# Side-chain recognition between a minibinder and an aminoacyl-tRNA deacylase

The target is an aminoacyl-tRNA deacylase from Sporomusaceae, possibly a single domain of the protein. Its site for the binder consists mostly of loops and mixes charged with nonpolar side chains.

Target sequence: MHYQFPWEKALQENGYAYQLLPQTRPLRSAEDGAAYFGIAVGQTAPVLLVEADPSQRFLCLLAGDRGRLDLVKAATLLNAPKLTPVKYKRVYDITGFEPGNMPLFGLNFPCLFDEALLRYPLVYGGSGQENLTLAVDPRALLALHQIAARLTCTE

The starting design is a helical minibinder of 69 residues: MEMTFEEIAEMLIEVLSKFPYVSEDDIEDIREAFEKEPEKVLALSPEEVEEMVRNGEALEKFLKEEFGA

In silico complex, binder last:
């Protein structure tokens, strides 16, 4: 029983479907990833880091078709002061991952979870390793992260 | 065909704006960096610009190598 990533054990033991999908090139946008895998843009799951200050950071697990995250709404839902995205140049020093390779699992921040991800049996996001995509049951994201707030699918 | 600095910079900025991990604040920083050193942007061949539009990794590498991202 050898896992490529430590979080695979939790996925297997809790019965969550997942696949690790090699890719032949980097995928930098939701549209590019969707075209590459032949999936809906909303099935992509970009990962963003936002902060009020260095001691209060949140990992945003978003559907790829949400568009720009409403940071005022996010701050209200998280009961946080003004939130800003962590600057591109700072992400690696804070997380150990390049911004384009932010993983769905393996970071220990409280999370904002986009309920739009639940529209699909699998969502596609970073594994933390370049050119390797994780397709995973979005319920695993709810179960295995500290969920600080949820974005509704909106009407 | 010769592209102006403004044409090249806006093409590259438009590509970056599609990356979900690049914020509006990041875009402002990059635009300022391009304006401060336009010769680095103007040094790009049309072929290099086309590749960066097509391949986001090439654009990110350019930013890292020339502007210290």
């Amino acid at each position: 029983m050898h896992y490529q990533f430590p979080w695979e054990k939790a996925l297997q033991e809790n019965g969550y479907a997942y696949q690790l999908l090699p890719q032949t090139r980097p995928l930098r946008s939701a549209e590019d990833g969707a075209a590459y895998f032949g999936i809906a843009v909303g099935q992509t799951a970009p990962v963003l880091l936002v902060e009020a200050d260095p001691s209060q950071r949140f990992l945003c697990l978003l559907a790829g078709d949400r568009g720009r995250l409403d940071l005022v709404k996010a701050a209200t839902l998280l009961n946080a002061p003004k939130l800003t995205p962590v600057k591109y140049k700072r992400v690696y020093d804070i997380t150990g991952f390049e911004p384009g390779n932010m993983p769905l699992f393996g970071l220990n921040f409280p999370c904002l979870f986009d309920e739009a991800l639940l529209r699909y049996p699998l969502v596609y996001g970073g594994s933390g390793q370049e050119n390797l995509t994780l397709a995973v049951d979005p319920r695993a994201l709810l179960a295995l992260h500290q969920i600080a707030a949820r974005l509704t699918c909106t009407e | 065909m010769e592209m102006t600095f403004e044409e090249i910079a806006e093409m590259l900025i438009e590509v970056l704006s599609k990356f979900p991990y690049v914020s509006e604040d990041d875009i402002e920083d990059i635009r300022e960096a391009f304006e401060k050193e336009p010769e680095k942007v103007l040094a790009l061949s049309p072929e290099e610009v086309e590749e960066m539009v097509r391949n986001g990794e090439a654009l990110e590498k350019f930013l890292k190598e020339e502007f210290g991202a």

Binder residues 19 to 23 form a loop that meets target Arg28, Pro46, Pro85, Tyr88, Pro99 and Gly100, while helices 2 and 5 bring acidic side chains to the site. All structures and outcomes here are computed predictions rather than measurements, and real binding may differ.

## Y21M

If Y21M is made, the binder is predicted to bind worse than the starting design. Tyr21, in the binder's loop, lies against target Arg28, Tyr88, Pro99 and Gly100. With methionine the binder has no reliable placement, which suggests that a flexible chain replaces the flat ring poorly.

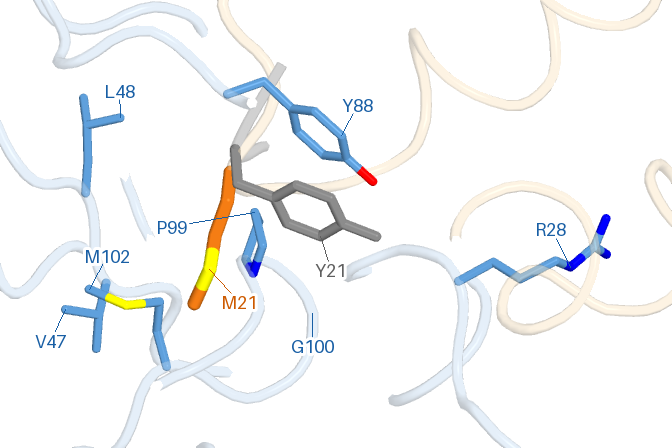
Y21M, with the old side chain gray, the new one orange and target residues blue, including Arg28, Tyr88, Pro99 and Gly100. These views use one predicted model apiece and draw its polar contacts as dashes; the discussion ignores those that don't recur across predictions.

## F19E

After F19E, the predicted affinity is lower. The binder's loop residue Phe19 rests against target Arg28. Glutamate could in principle pair with arginine, yet no dependable complex emerges, so the ring's surface probably matters more than an opposite charge.

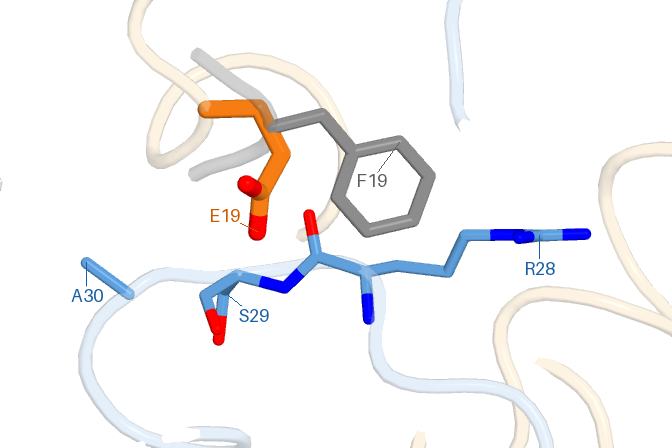
F19E laid onto the earlier design's pose, beside target Arg28, Ser29 and Ala30.

## E57G

If E57G is introduced, the predicted verdict is a large improvement. Glu57, in binder helix 5, contacts target Pro26 but sits near the like charge of target Glu130. Glycine only grazes target Pro26 and Arg28, while binder Glu60 gains packing against target Tyr88 and binder Lys64 forms a salt bridge with target Glu98. Relief of repulsion may let the helix settle better. This variant becomes the running best.

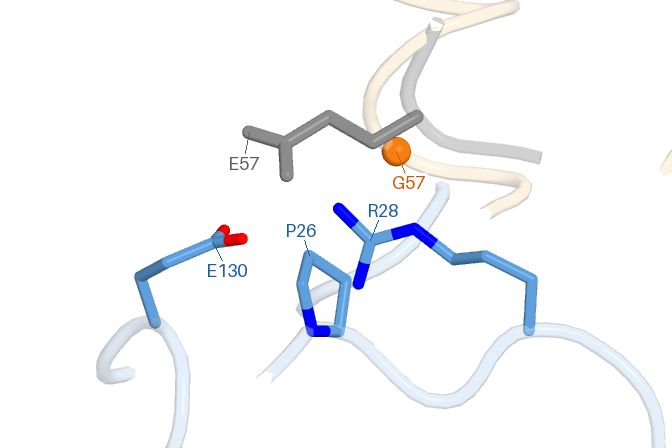
E57G with target Pro26, Arg28 and Glu130.

## D29S

D29S is predicted to destabilize the complex greatly. Asp29, in binder helix 2, forms a salt bridge with target Lys87. Neutral serine cannot supply that charge pairing, which may explain why the binder's position becomes uncertain.

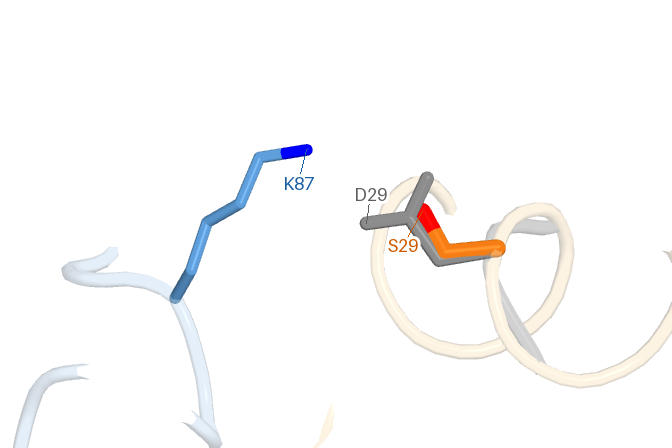
D29S laid onto the earlier design's pose, beside target Lys87.

## K18S

With K18S, the binder is expected to bind better. Lys18, in binder helix 1, only brushes target Ser29, and serine lightly touches Ser29 and Glu31. These faint contacts do not explain the gain. K18S joins E57G in the running best.

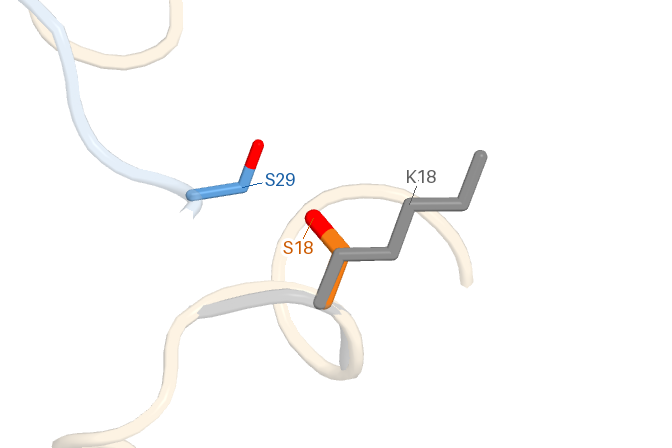
K18S with target Ser29.

## P20I

After P20I, the computed affinity is far lower. Pro20 of the binder's loop sits against target Pro46, and the isoleucine variant finds no well-defined position. Proline restricts the backbone, so it may hold the loop in a shape that suits the site.

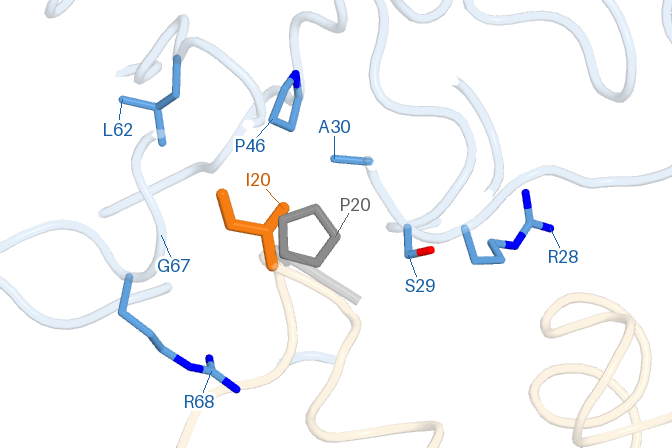
P20I amid target residues including Arg28, Pro46 and Arg68.

## N55F

For N55F, the predicted verdict is severe impairment. Asn55, in the binder loop before helix 5, skims target Pro26, whereas phenylalanine lies against target Arg25. The contacts leave the loss unexplained, and they show that new packing need not be beneficial.

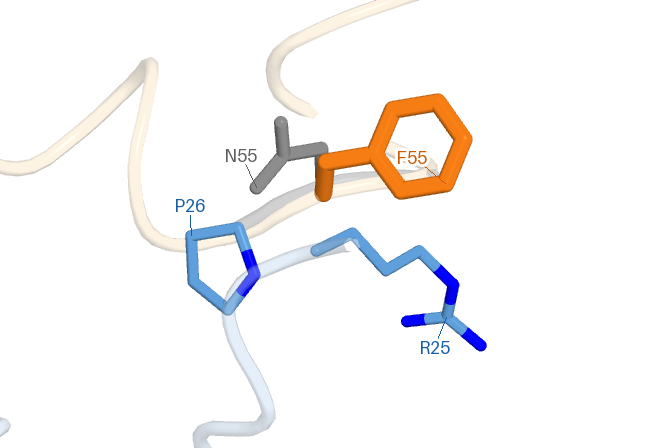
N55F with target Arg25 and Pro26.

## Y21E

Y21E strongly destabilizes the modelled complex. In the running best, binder Tyr21 nestles against target Tyr88, Pro99 and Gly100. Glutamate leaves the binding mode unresolved, plausibly because it removes the ring and brings a charge to a largely nonpolar patch.

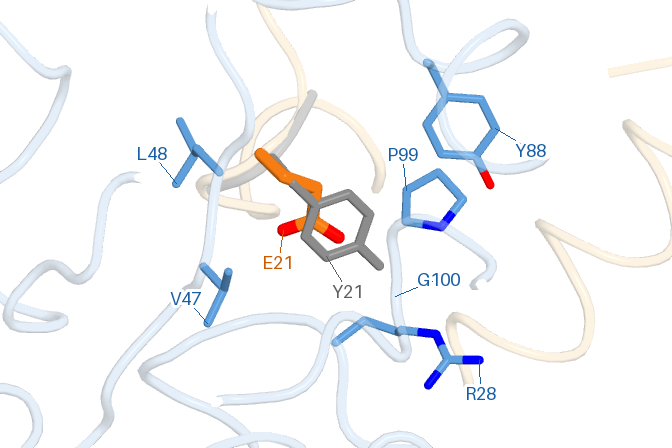
Y21E laid onto the earlier design's pose, near target Tyr88, Pro99 and Gly100.

## F19V

If F19V is made, the binder is predicted to bind far worse. Valine keeps binder position 19 hydrophobic, but no convincing complex results. Its short, branched side chain probably cannot cover target Arg28 as the phenyl ring does.

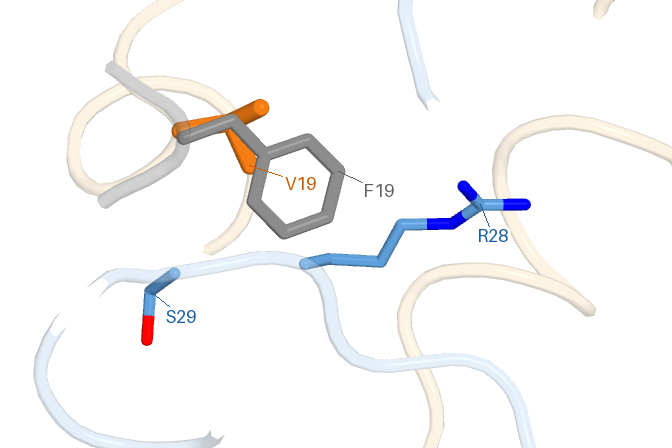
F19V with target Arg28 and Ser29.

## E60D

After E60D, the expected affinity is much lower. Glu60, in binder helix 5, lies against target Arg28 and Tyr88, forming a salt bridge to the former and a hydrogen bond to the latter. Aspartate retains the Arg28 contacts but loses Tyr88, presumably because it is one methylene shorter. Binder Ala69 also loses its packing against that tyrosine.

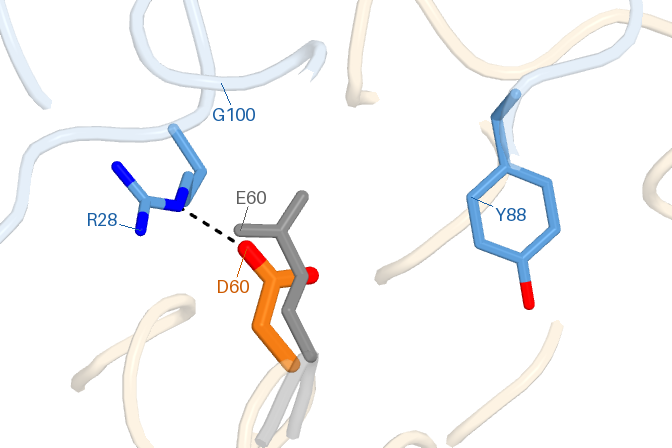
E60D with target Arg28, Tyr88 and Gly100.

## Y21M in the K18S/E57G background

If Y21M is introduced into the running best, the computed verdict is severe impairment. Here the binder can be placed, and its Met21 contacts target Tyr88 and Pro99 but lacks tyrosine's packing against Gly100. Hydrophobic contact with only part of this patch appears insufficient.

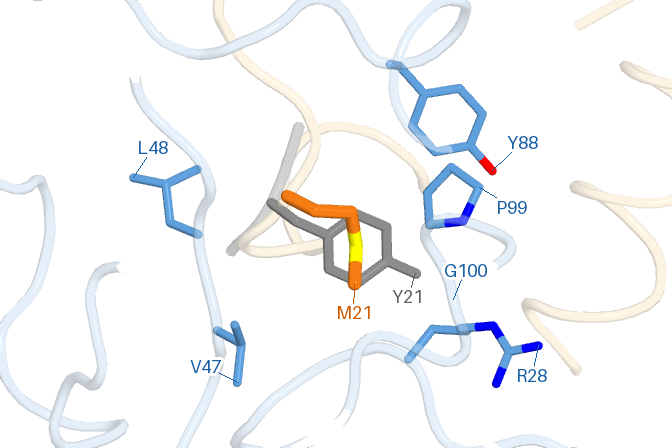
Y21M amid target residues including Tyr88, Pro99 and Gly100.

## Y21L

Y21L is predicted to destabilize the complex greatly. Leucine replaces the binder ring that spans target Tyr88, Pro99 and Gly100, and the docking becomes uncertain. Together with methionine and glutamate, it points to a need for tyrosine's flat shape, and perhaps its hydroxyl.

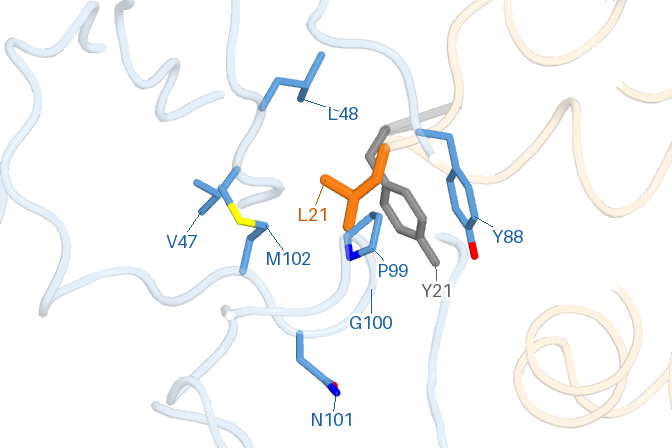
Y21L laid onto the earlier design's pose, near target Tyr88, Pro99 and Gly100.

## A69F

With A69F, the binder is predicted to bind better. Ala69, at the binder's C terminus, already touches target Tyr88. Phenylalanine keeps that contact and reaches target Lys89, probably burying more nonpolar surface. The running best now carries K18S/E57G/A69F.

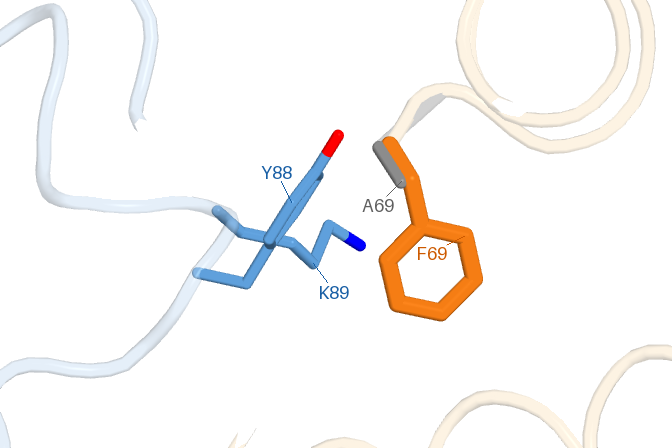
A69F with target Tyr88 and Lys89.

## E60D in the K18S/E57G/A69F background

After E60D in this background, the predicted affinity is again far lower. Binder Asp60 keeps both the salt bridge to target Arg28 and the hydrogen bond to target Tyr88, but no longer packs against either. A new contact between binder Leu63 and target Tyr88 does not compensate. Glutamate's length seems to matter even when the polar bonds survive.

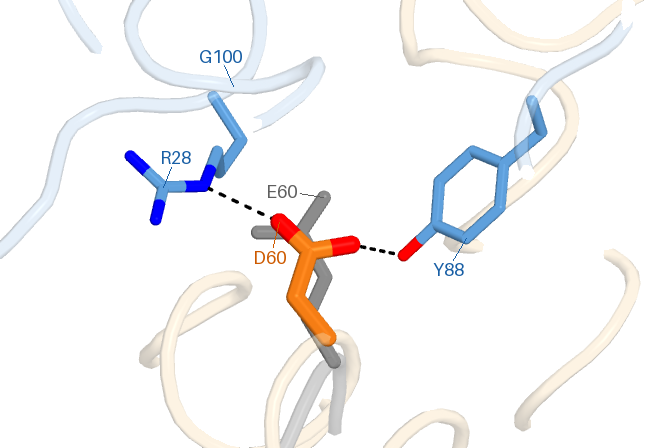
E60D beside target Arg28, Tyr88 and Gly100.

## S18A

For S18A, the predicted verdict is essentially no change. Both residues at binder position 18 make only glancing contact with target Ser29, and binder Asn55 gains packing against target Pro26. The serine hydroxyl appears dispensable, so the earlier gain may have come from removing lysine. The running best keeps Ser18.

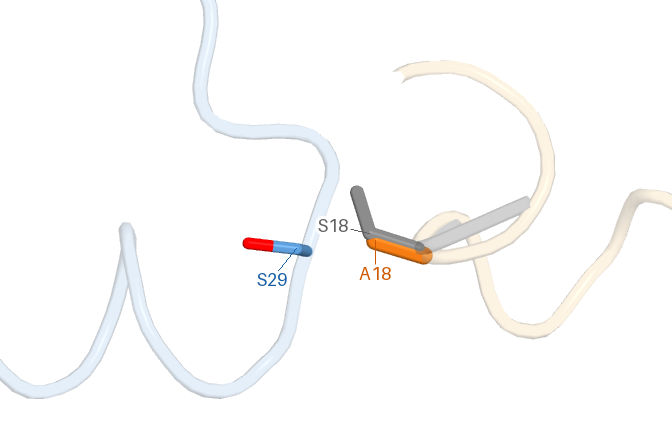
S18A with target Ser29.

## F19V in the K18S/E57G/A69F background

F19V strongly destabilizes the modelled complex here too. Where binder Phe19 lies against target Arg28, valine merely grazes Arg28 and Arg68. Binder Pro20 also loses its packing against target Pro46, suggesting that the ring helps to seat the neighboring part of the loop.

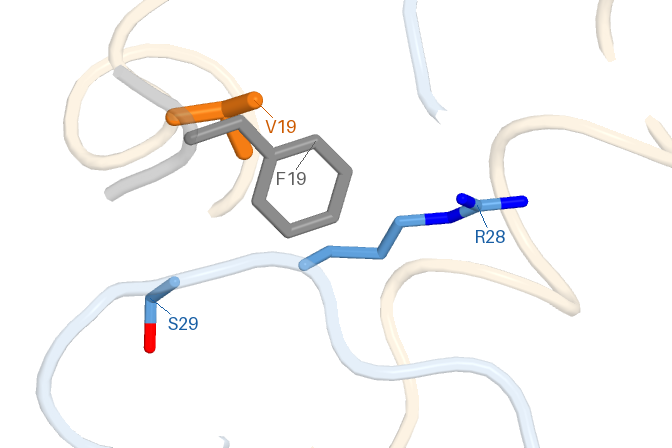
F19V beside target Arg28 and Ser29.

## V22Y

If V22Y is made, the binder is expected to bind far worse. Its loop residue Val22 contacts target Tyr88 and makes a backbone hydrogen bond to target Arg68. The tyrosine variant has no trustworthy bound arrangement, possibly because the larger side chain crowds the loop out of place.

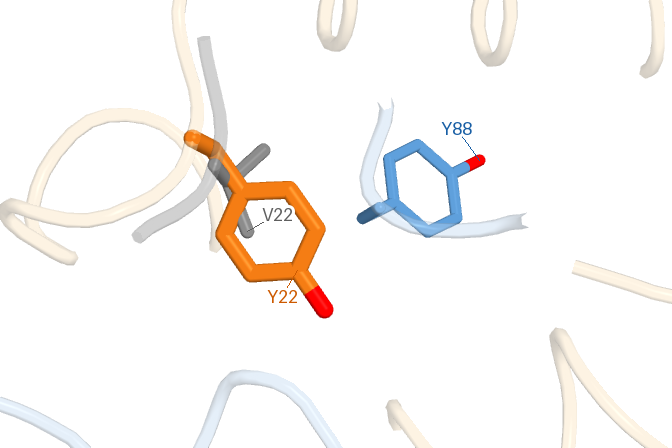
V22Y with target Tyr88.

## D25I

After D25I, the predicted affinity is about the same. Asp25, in binder helix 2, has no persistent contact with the target, and isoleucine just reaches target Lys87. Binder Asn55 gains packing against target Pro26 without evident benefit. Position 25 appears peripheral, and the mutation is not carried forward.

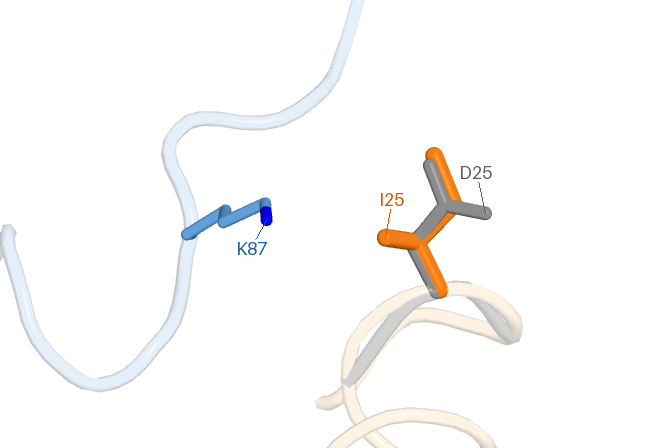
D25I with target Lys87.

## The best design and what the target favors

The best design overall is K18S/E57G/A69F, which is predicted to bind far better than the starting design, through a confidently modelled interface.

Final sequence: MEMTFEEIAEMLIEVLSSFPYVSEDDIEDIREAFEKEPEKVLALSPEEVEEMVRNGGALEKFLKEEFGF

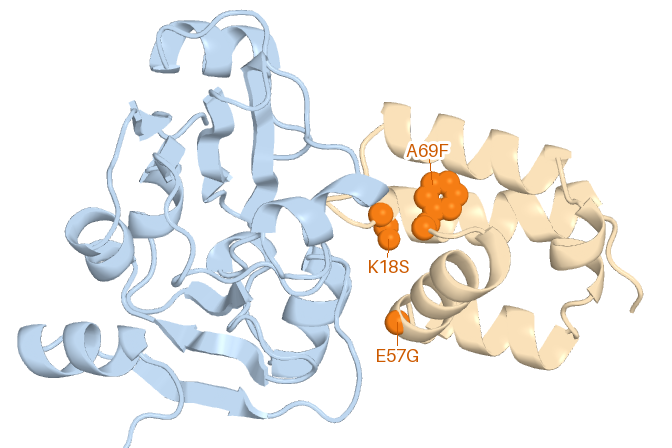
The final complex, with the target pale blue, the binder pale orange and the side chains that differ from the start as orange spheres.

The predictions favor a binder organized around target Arg28 and Tyr88. In the binder's loop, they call for aromatic Phe19 against Arg28, rigid Pro20 against target Pro46, and Tyr21 across target Arg28, Tyr88, Pro99 and Gly100. Compact binder Val22 adds contact with Tyr88 and a backbone hydrogen bond to target Arg68.

Around this core they favor complementary charges: binder Asp29 with target Lys87, binder Lys64 with target Glu98, and a glutamate at binder position 60, long enough to lie against both Arg28 and Tyr88. Binder Asp26 also hydrogen-bonds to the backbone of target Tyr88, although neither it nor Lys64 is tested by mutation. Small residues suit binder positions 18 and 57, and phenylalanine at 69 extends the interface to target Lys89.

The predictions disfavor an acidic side chain near target Glu130, nonaromatic replacements at binder positions 19 and 21, and bulky rings at 22 and 55. They likewise argue against giving up the binder's proline at 20, its charge at 29 or its side-chain length at 60.